Student: The target is a PIN domain-containing protein from the Parcubacteria group: MRKRVSRIMAKKQTMYLETSVISAYFDFWKGNPPQQRYTRQFWKEIVPHHRVYISDICLQELSQAQEEWYRNYLDILRDIEIITATMTVNILARKYVSAGIIPKNKLNDANHLAIASLHRMDFLVSWNQEHIVRPHKIHQVIVFNRSQNIHIPTIVKPSDFL

The starting nanobody, numbered sequentially along its chain, is: QVQLVESGGGLVQSGDSLRLSCTASGRTLFIAIMGWYRQAPGKRRELVADIDTYGDTDYADSVKGRFTISRDNTKDTVYLQMNSLKPEDTAVYYCNARKLYTGREYWGKGTQVTVSS

Predicted structure:
Amino acid sequence: MRKRVSRIMAKKQTMYLETSVISAYFDFWKGNPPQQRYTRQFWKEIVPHHRVYISDICLQELSQAQEEWYRNYLDILRDIEIITATMTVNILARKYVSAGIIPKNKLNDANHLAIASLHRMDFLVSWNQEHIVRPHKIHQVIVFNRSQNIHIPTIVKPSDFL
Amino acid sequence: QVQLVESGGGLVQSGDSLRLSCTASGRTLFIAIMGWYRQAPGKRRELVADIDTYGDTDYADSVKGRFTISRDNTKDTVYLQMNSLKPEDTAVYYCNARKLYTGREYWGKGTQVTVSS
Repeated sequence: MRKRVSRIMAKKQTMYLETSVISAYFDFWKGNPPQQRYTRQFWKEIVPHHRVYISDICLQELSQAQEEWYRNYLDILRDIEIITATMTVNILARKYVSAGIIPKNKLNDANHLAIASLHRMDFLVSWNQEHIVRPHKIHQVIVFNRSQNIHIPTIVKPSDFL
Repeated sequence: QVQLVESGGGLVQSGDSLRLSCTASGRTLFIAIMGWYRQAPGKRRELVADIDTYGDTDYADSVKGRFTISRDNTKDTVYLQMNSLKPEDTAVYYCNARKLYTGREYWGKGTQVTVSS
């Protein structure tokens, strides 16, 4: 058991964080204290053991907050690698919308799925249970990506690791 | 919370085979080491077999060559194929999930396996 756990931890798996995993670290309006606590524990105990990424889509979404909040978000992202969303990402995101997996007015959610898929992330981590971390949506992504011979990230909530 | 549901236990004769199943909630198989433990009356619970997120397995010496742990990620299920059963294999068999980084463990309620001579 101990030897195997050490080997597993030495193989740093990759994880892509969707925007909610950053914003939930801070509970500026105190609307979801349990989610904030799980998010802070995730950042403390899980993030250091992984190769963690966000994207310019995440930064764009976070930049819509008040400046003092945005500055706080940037502080926890200081050492996090940033993926630039390419045209190929956007094309796949639009295919998710056309397939009915993601609503057309939620193209950024489709972009998060496309980034994690095309960049072959081991995990896509999100609190977005409406459009991303929902069993029906996860199944649709699995079937779609398999049909296109595209990598399938493991789609989970931060609390799933804890 | 992780939920683990075992099935497949029963009464069999020495030399028979049984297959136990453990269905896990959520995406547990991708983020935890899954295992089978057993506890006979008056004895300590002991590890039978486990399987990690990469599919690497480990077995107790007493079951090597007779038992096989496997997983089906599409069904969120871990299996224990038990061949050449002996009366000494009689126990309650428990499914276990151990989270990699926190070490937190989750247990099923167990399924009885009884091997008559």

All structures and outcomes here are computed predictions, untested by experiment.

What does Y101N+Y106F do?

Tutor: In the binder's CDR3, Tyr101 rests against target Met9, Ile46, His49 and His50, while Tyr106 grazes target Leu162. The mutant is a far poorer predicted binder, with no reliable pose. Asparagine probably cannot cover the surface that the ring at 101 does, though Y106F may contribute.

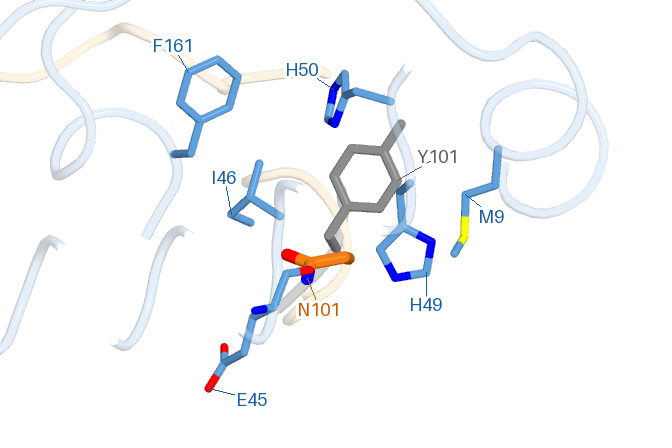
Y101N overlaid on the earlier pose near target Met9, Ile46 and His50, with the old side chain gray, the new orange and target residues blue. Throughout, dashed lines are the polar contacts of just the one model drawn; the text goes by what most predictions agree on, which may be fewer bonds.

Student: And Y101S+T102A?

Tutor: This replaces the same ring and trims binder Thr102, which leans on target Leu162. It is predicted to diminish binding sharply. No dependable pose emerges, perhaps because two smaller neighbors leave the loop too little packing surface.

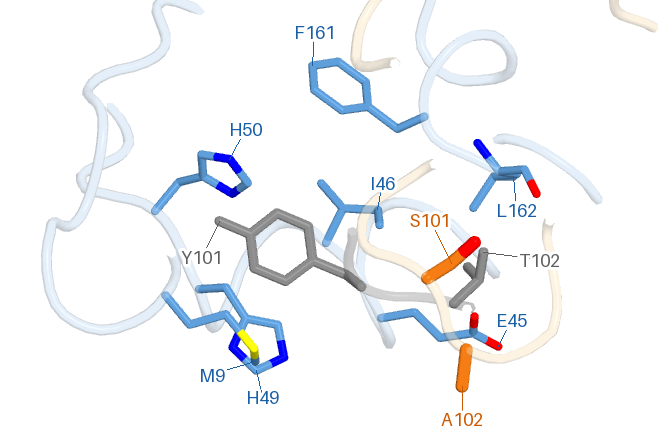
Y101S+T102A overlaid on the earlier pose near target Ile46, His50 and Leu162.

Student: What about R27I+T57W?

Tutor: Arg27 in CDR1 contacts target Val156, and Thr57 in CDR2 brushes target Arg4. The pair is predicted to be very damaging, leaving the binder's placement uncertain. Isoleucine may lack the necessary reach, or tryptophan may crowd the interface's edge.

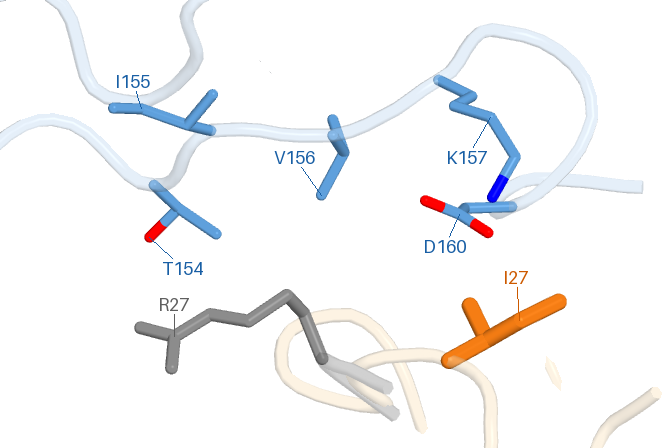
R27I overlaid on the earlier pose near target Val156 and Asp160.

Student: How does Y54H+Y101R fare?

Tutor: Besides Tyr101, this changes binder Tyr54, which lies against target Ile8, Lys11 and Gln13. The result is a much poorer predicted binder, without a trustworthy pose. Arginine's charge may be awkward beside the nonpolar target Met9 and Ile46, but the mutations cannot be separated here.

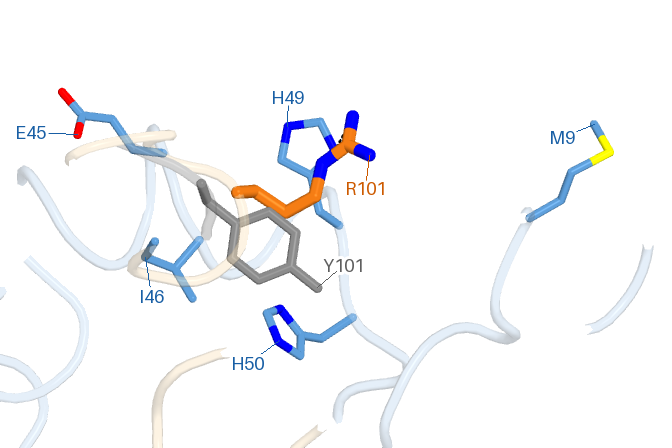
Y101R beside target Met9, Ile46, His49 and His50.

Student: What happens with I33V+T53I?

Tutor: Binder Ile33 meets target Met1 and Ile8, and binder Thr53 just reaches that Ile8. These mutations are predicted to diminish binding greatly. Valine removes only one carbon, and without a settled pose the contacts do not explain so large an effect.

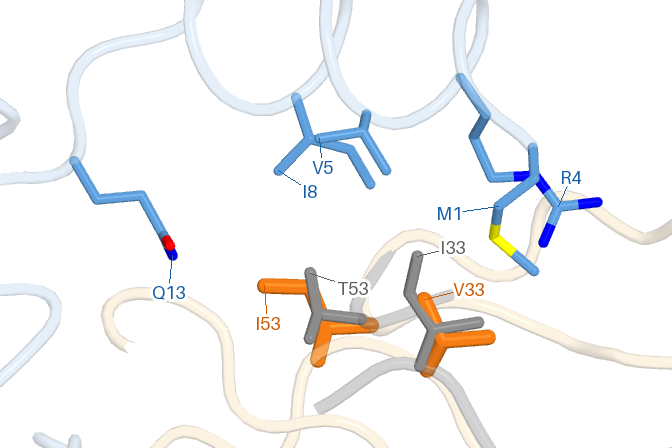
I33V+T53I overlaid on the earlier pose near target Met1, Ile8 and Gln13.

Student: And D50N+Y101D?

Tutor: Binder Asp50 forms a salt bridge with target Arg4, while binder Tyr101 covers the patch around target Ile46. Changing both is predicted to be severely damaging, and no clear pose remains. Plausibly, asparagine gives up the charge pairing, while aspartate is costly to bury where the ring was.

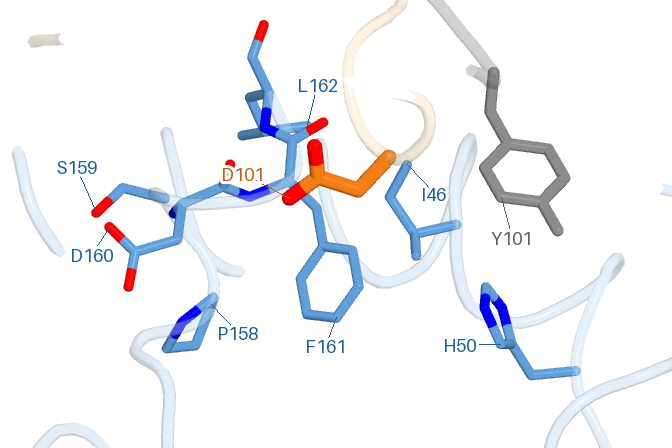
Y101D overlaid on the earlier pose near target Ile46, His50 and Phe161.

Student: What does F30S+D50Q give?

Tutor: Phe30 in CDR1 sits against target Thr154, and the Asp50 bridge to target Arg4 is again involved. This is a far poorer predicted binder that cannot be placed reliably. The loss of aromatic packing, negative charge or both could be responsible.

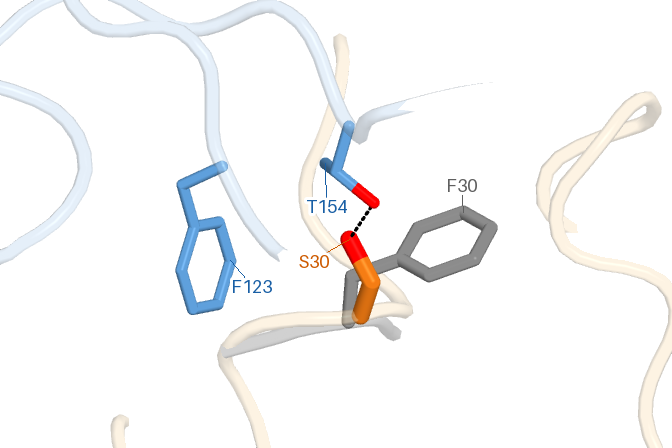
F30S beside target Phe123 and Thr154.

Student: How about I31H+K99F?

Tutor: Binder Ile31 nestles among target Phe123, Asp160 and Phe161, and binder Lys99 hydrogen-bonds to the backbone of that Asp160. The combination is predicted to be highly damaging. Its pose is uncertain, but histidine may be too polar between the target's rings, and phenylalanine's side chain cannot donate a hydrogen bond.

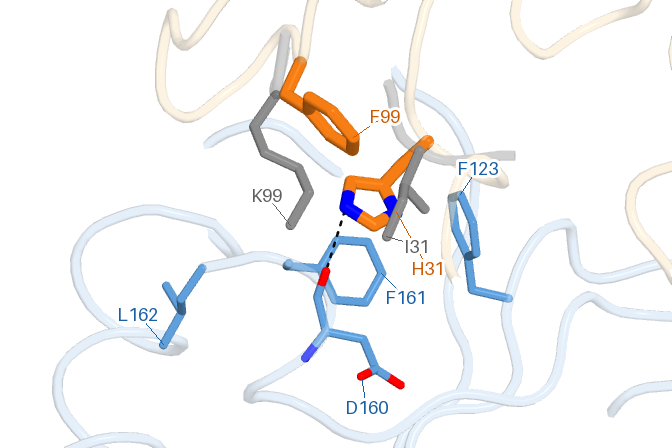
I31H+K99F beside target Phe123, Asp160 and Phe161.

Student: And I33L+Y101W?

Tutor: These alter binder Ile33, on target Met1 and Ile8, and binder Tyr101, on the patch around target His50. They are predicted to diminish binding steeply, with no convincing pose. Both keep their chemical class, which suggests that shape matters at one or both positions.

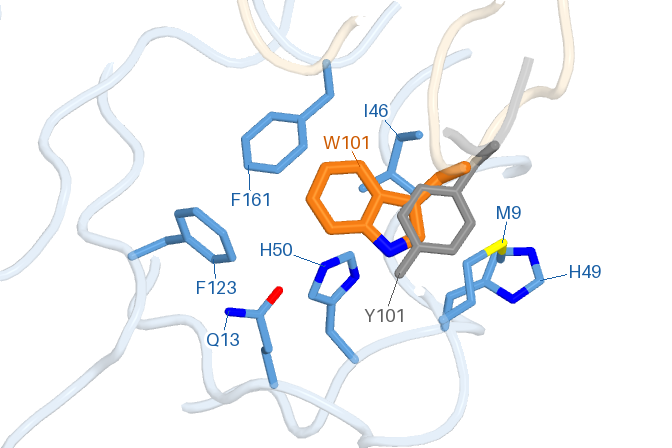
Y101W beside target Met9, Ile46, His50 and Phe161.

Student: What comes of I31V+R98L?

Tutor: Binder Ile31 touches target Phe123, Asp160 and Phe161, while Arg98 in CDR3 only skims target Met1. The mutant is a better predicted binder and becomes the best design so far, so both mutations carry forward.

Val31 gives up target Phe123 but keeps the other partners, and Leu98 settles against target Met1. Binder Arg27 also gains packing with target Ile138 and Asp160, plus a hydrogen bond to the target's Ile155 backbone. Leucine probably suits methionine's greasy side chain, and valine may let CDR1 sit closer, though neither can take sole credit.

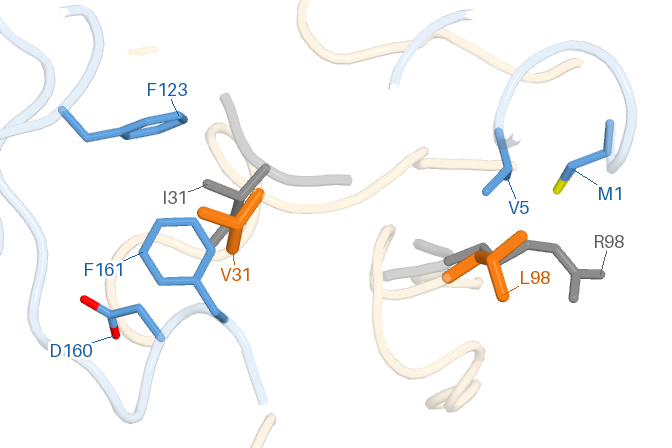
I31V+R98L beside target Met1, Phe123, Asp160 and Phe161.

Student: From that design, what does D50G+D52S do?

Tutor: Both binder aspartates form salt bridges with target Arg4, with Asp50 also touching target Met1 and Asp52 target Ile8. Removing them is predicted to be very damaging. No reliable pose survives, probably because the target's arginine loses its acidic partners.

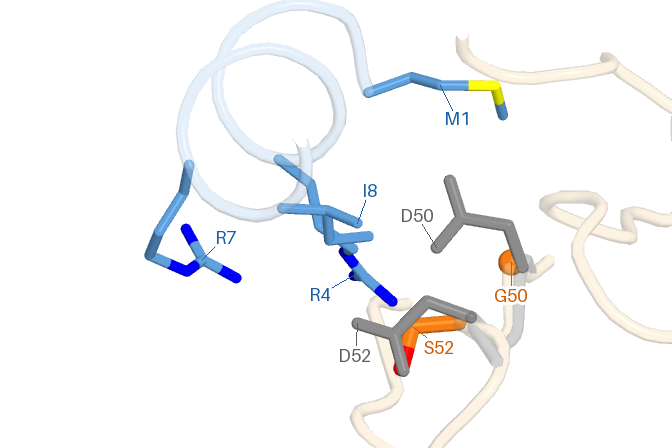
D50G+D52S overlaid on the earlier pose near target Met1, Arg4 and Ile8.

Student: And Y54H+T102F?

Tutor: Binder Tyr54 contacts target Ile8 and Lys11 and now hydrogen-bonds to target Gln13, while binder Thr102 touches target Leu162. The pair is predicted to be tolerated, about level with the best design so far, and is not kept.

His54 only brushes target Gln13, whereas Phe102 spreads over target Gln41, Glu45 and Leu162. Binder Leu100 gains target Val5, but binder Arg27 loses target Val156, and binder Tyr101 loses target Ile46 and a hydrogen bond to target His50. The gains and losses may simply cancel.

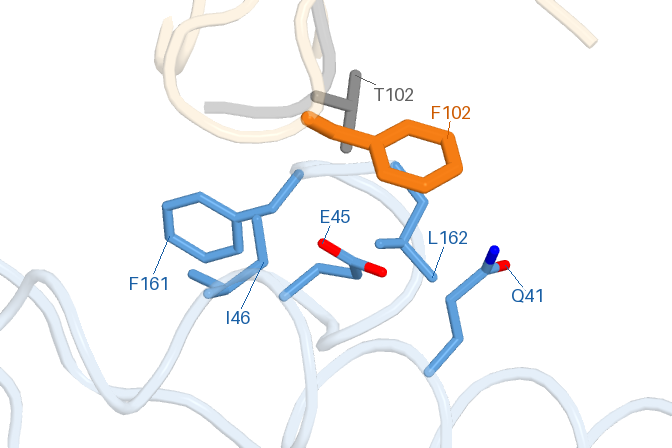
T102F beside target Gln41, Glu45 and Leu162.

Student: What about D58S+K99R?

Tutor: Binder Asp58 lightly contacts target Arg4, and binder Lys99 bonds to the target's Asp160 backbone. This mutant is a much poorer predicted binder, with an unresolved pose. Arginine keeps the charge but may miss lysine's geometry, or the acid at 58 may matter more than its contact suggests.

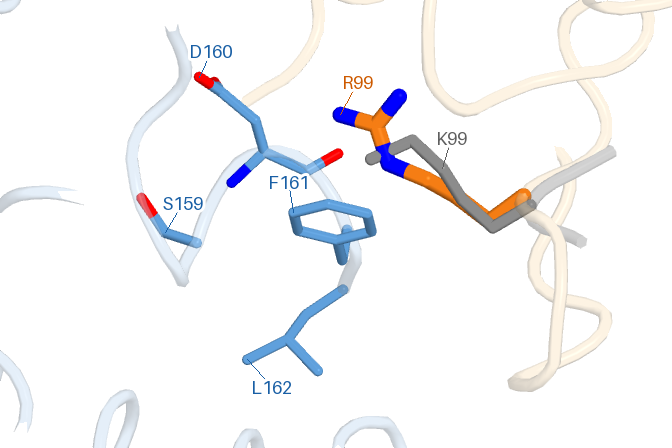
K99R beside target Ser159, Asp160 and Leu162.

Student: How does T53Q+R104K turn out?

Tutor: Binder Thr53 has no consistent target contact. Arg104 in CDR3 forms a salt bridge with target Glu45 and a hydrogen bond to the target's Leu162 backbone. The mutations are predicted to boost binding, and both join the best design so far. Yet Gln53 only grazes target Ile8 and Gln13, and Lys104 merely skims target Leu162, so the contacts do not explain the gain.

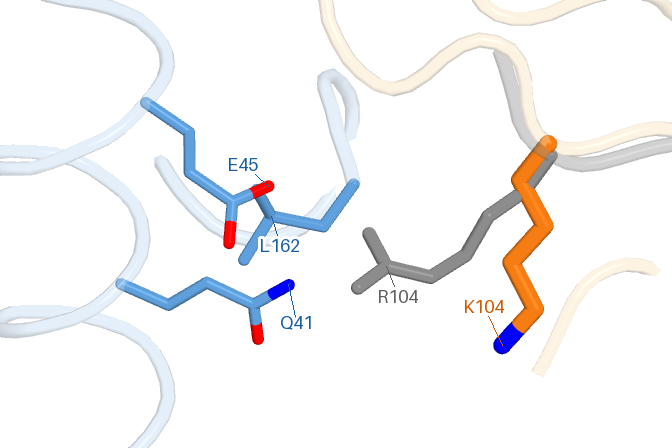
R104K beside target Gln41, Glu45 and Leu162.

Student: And R27W+Y106V on that background?

Tutor: Binder Arg27 lies along target Ile138, Val156 and Asp160 and bonds to the target's Ile155 backbone. Binder Tyr106 now bonds to the target's Leu162 backbone. Replacing them is predicted to diminish binding drastically. No dependable pose appears, possibly because neither replacement reproduces those hydrogen bonds.

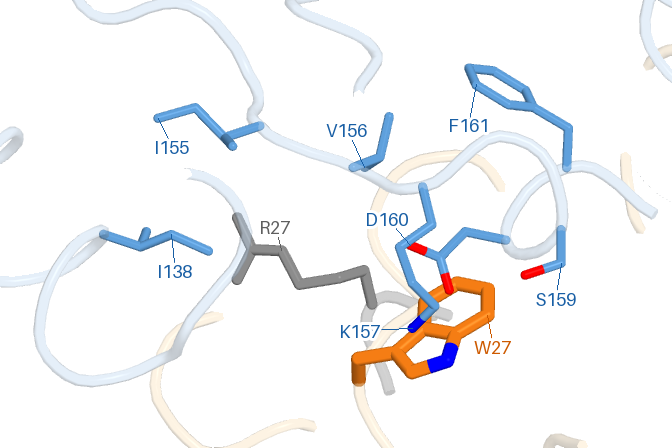
R27W overlaid on the earlier pose near target Ile138, Ile155 and Asp160.

Student: What does V31Y+Q53H do?

Tutor: Binder Val31 rests on target Asp160 and Phe161, and binder Gln53 brushes target Ile8 and Gln13. The mutant is a far poorer predicted binder than the best design so far.

His53 keeps those light contacts, while Tyr31 hydrogen-bonds to target Gln13 and His50 and presses against target His50, Phe123 and Phe161. Binder Phe30 gains target Val156 and Asp160. Binder Arg27 gains a salt bridge to that Asp160 but loses target Ile138, Val156 and the Ile155 backbone bond. The bulky ring may shift CDR1 at a cost the new contacts cannot repay.

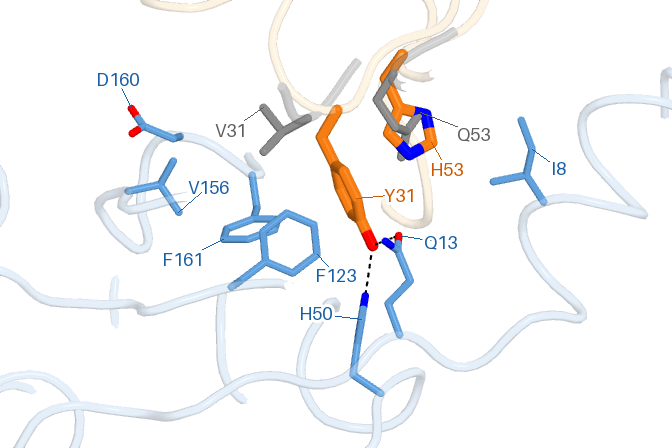
V31Y+Q53H beside target Ile8, Gln13, His50 and Phe161.

Student: Which design is best overall?

Tutor: The one carrying I31V+T53Q+R98L+R104K is a far better predicted binder than the start, though its modelled interface is only moderately certain. Its sequence is: QVQLVESGGGLVQSGDSLRLSCTASGRTLFVAIMGWYRQAPGKRRELVADIDQYGDTDYADSVKGRFTISRDNTKDTVYLQMNSLKPEDTAVYYCNALKLYTGKEYWGKGTQVTVSS

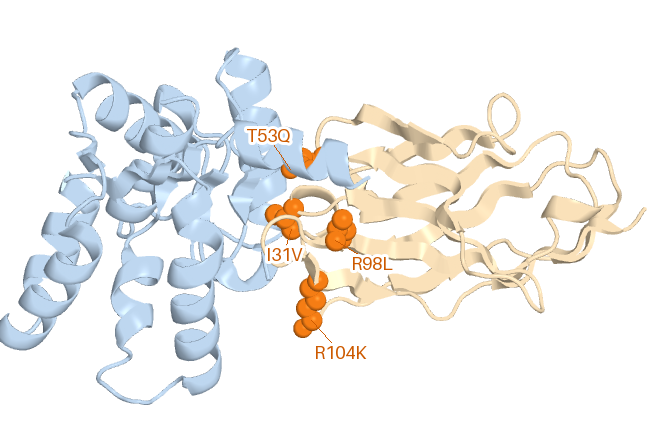
The final complex, with the target pale blue, the binder pale orange and the side chains changed by I31V+T53Q+R98L+R104K as orange spheres.

Student: So what does this target want from a binder?

Tutor: Every mutation comes paired with another, so single-position preferences are inferences. The predictions favor acidic side chains at binder positions 50 and 52, facing target Arg4, with nonpolar Ile33, Leu98 and Leu100 covering the surface formed by target Met1, Val5 and Ile8. They favor tyrosine at binder position 101 against target Met9, Ile46, His49 and His50.

Along the target's C-terminal stretch, they favor the binder's aromatic Phe30 and compact Val31, with its Arg27, Lys99 and Tyr106 hydrogen-bonding to the target backbone. Binder positions 54 and 102 accept some change together, as do 53 and 104.

They argue against removing the acids facing target Arg4, putting bulky polar rings at binder position 31, or making binder position 101 smaller, charged or larger. Even conservative swaps at binder positions 33 and 99 deserve caution.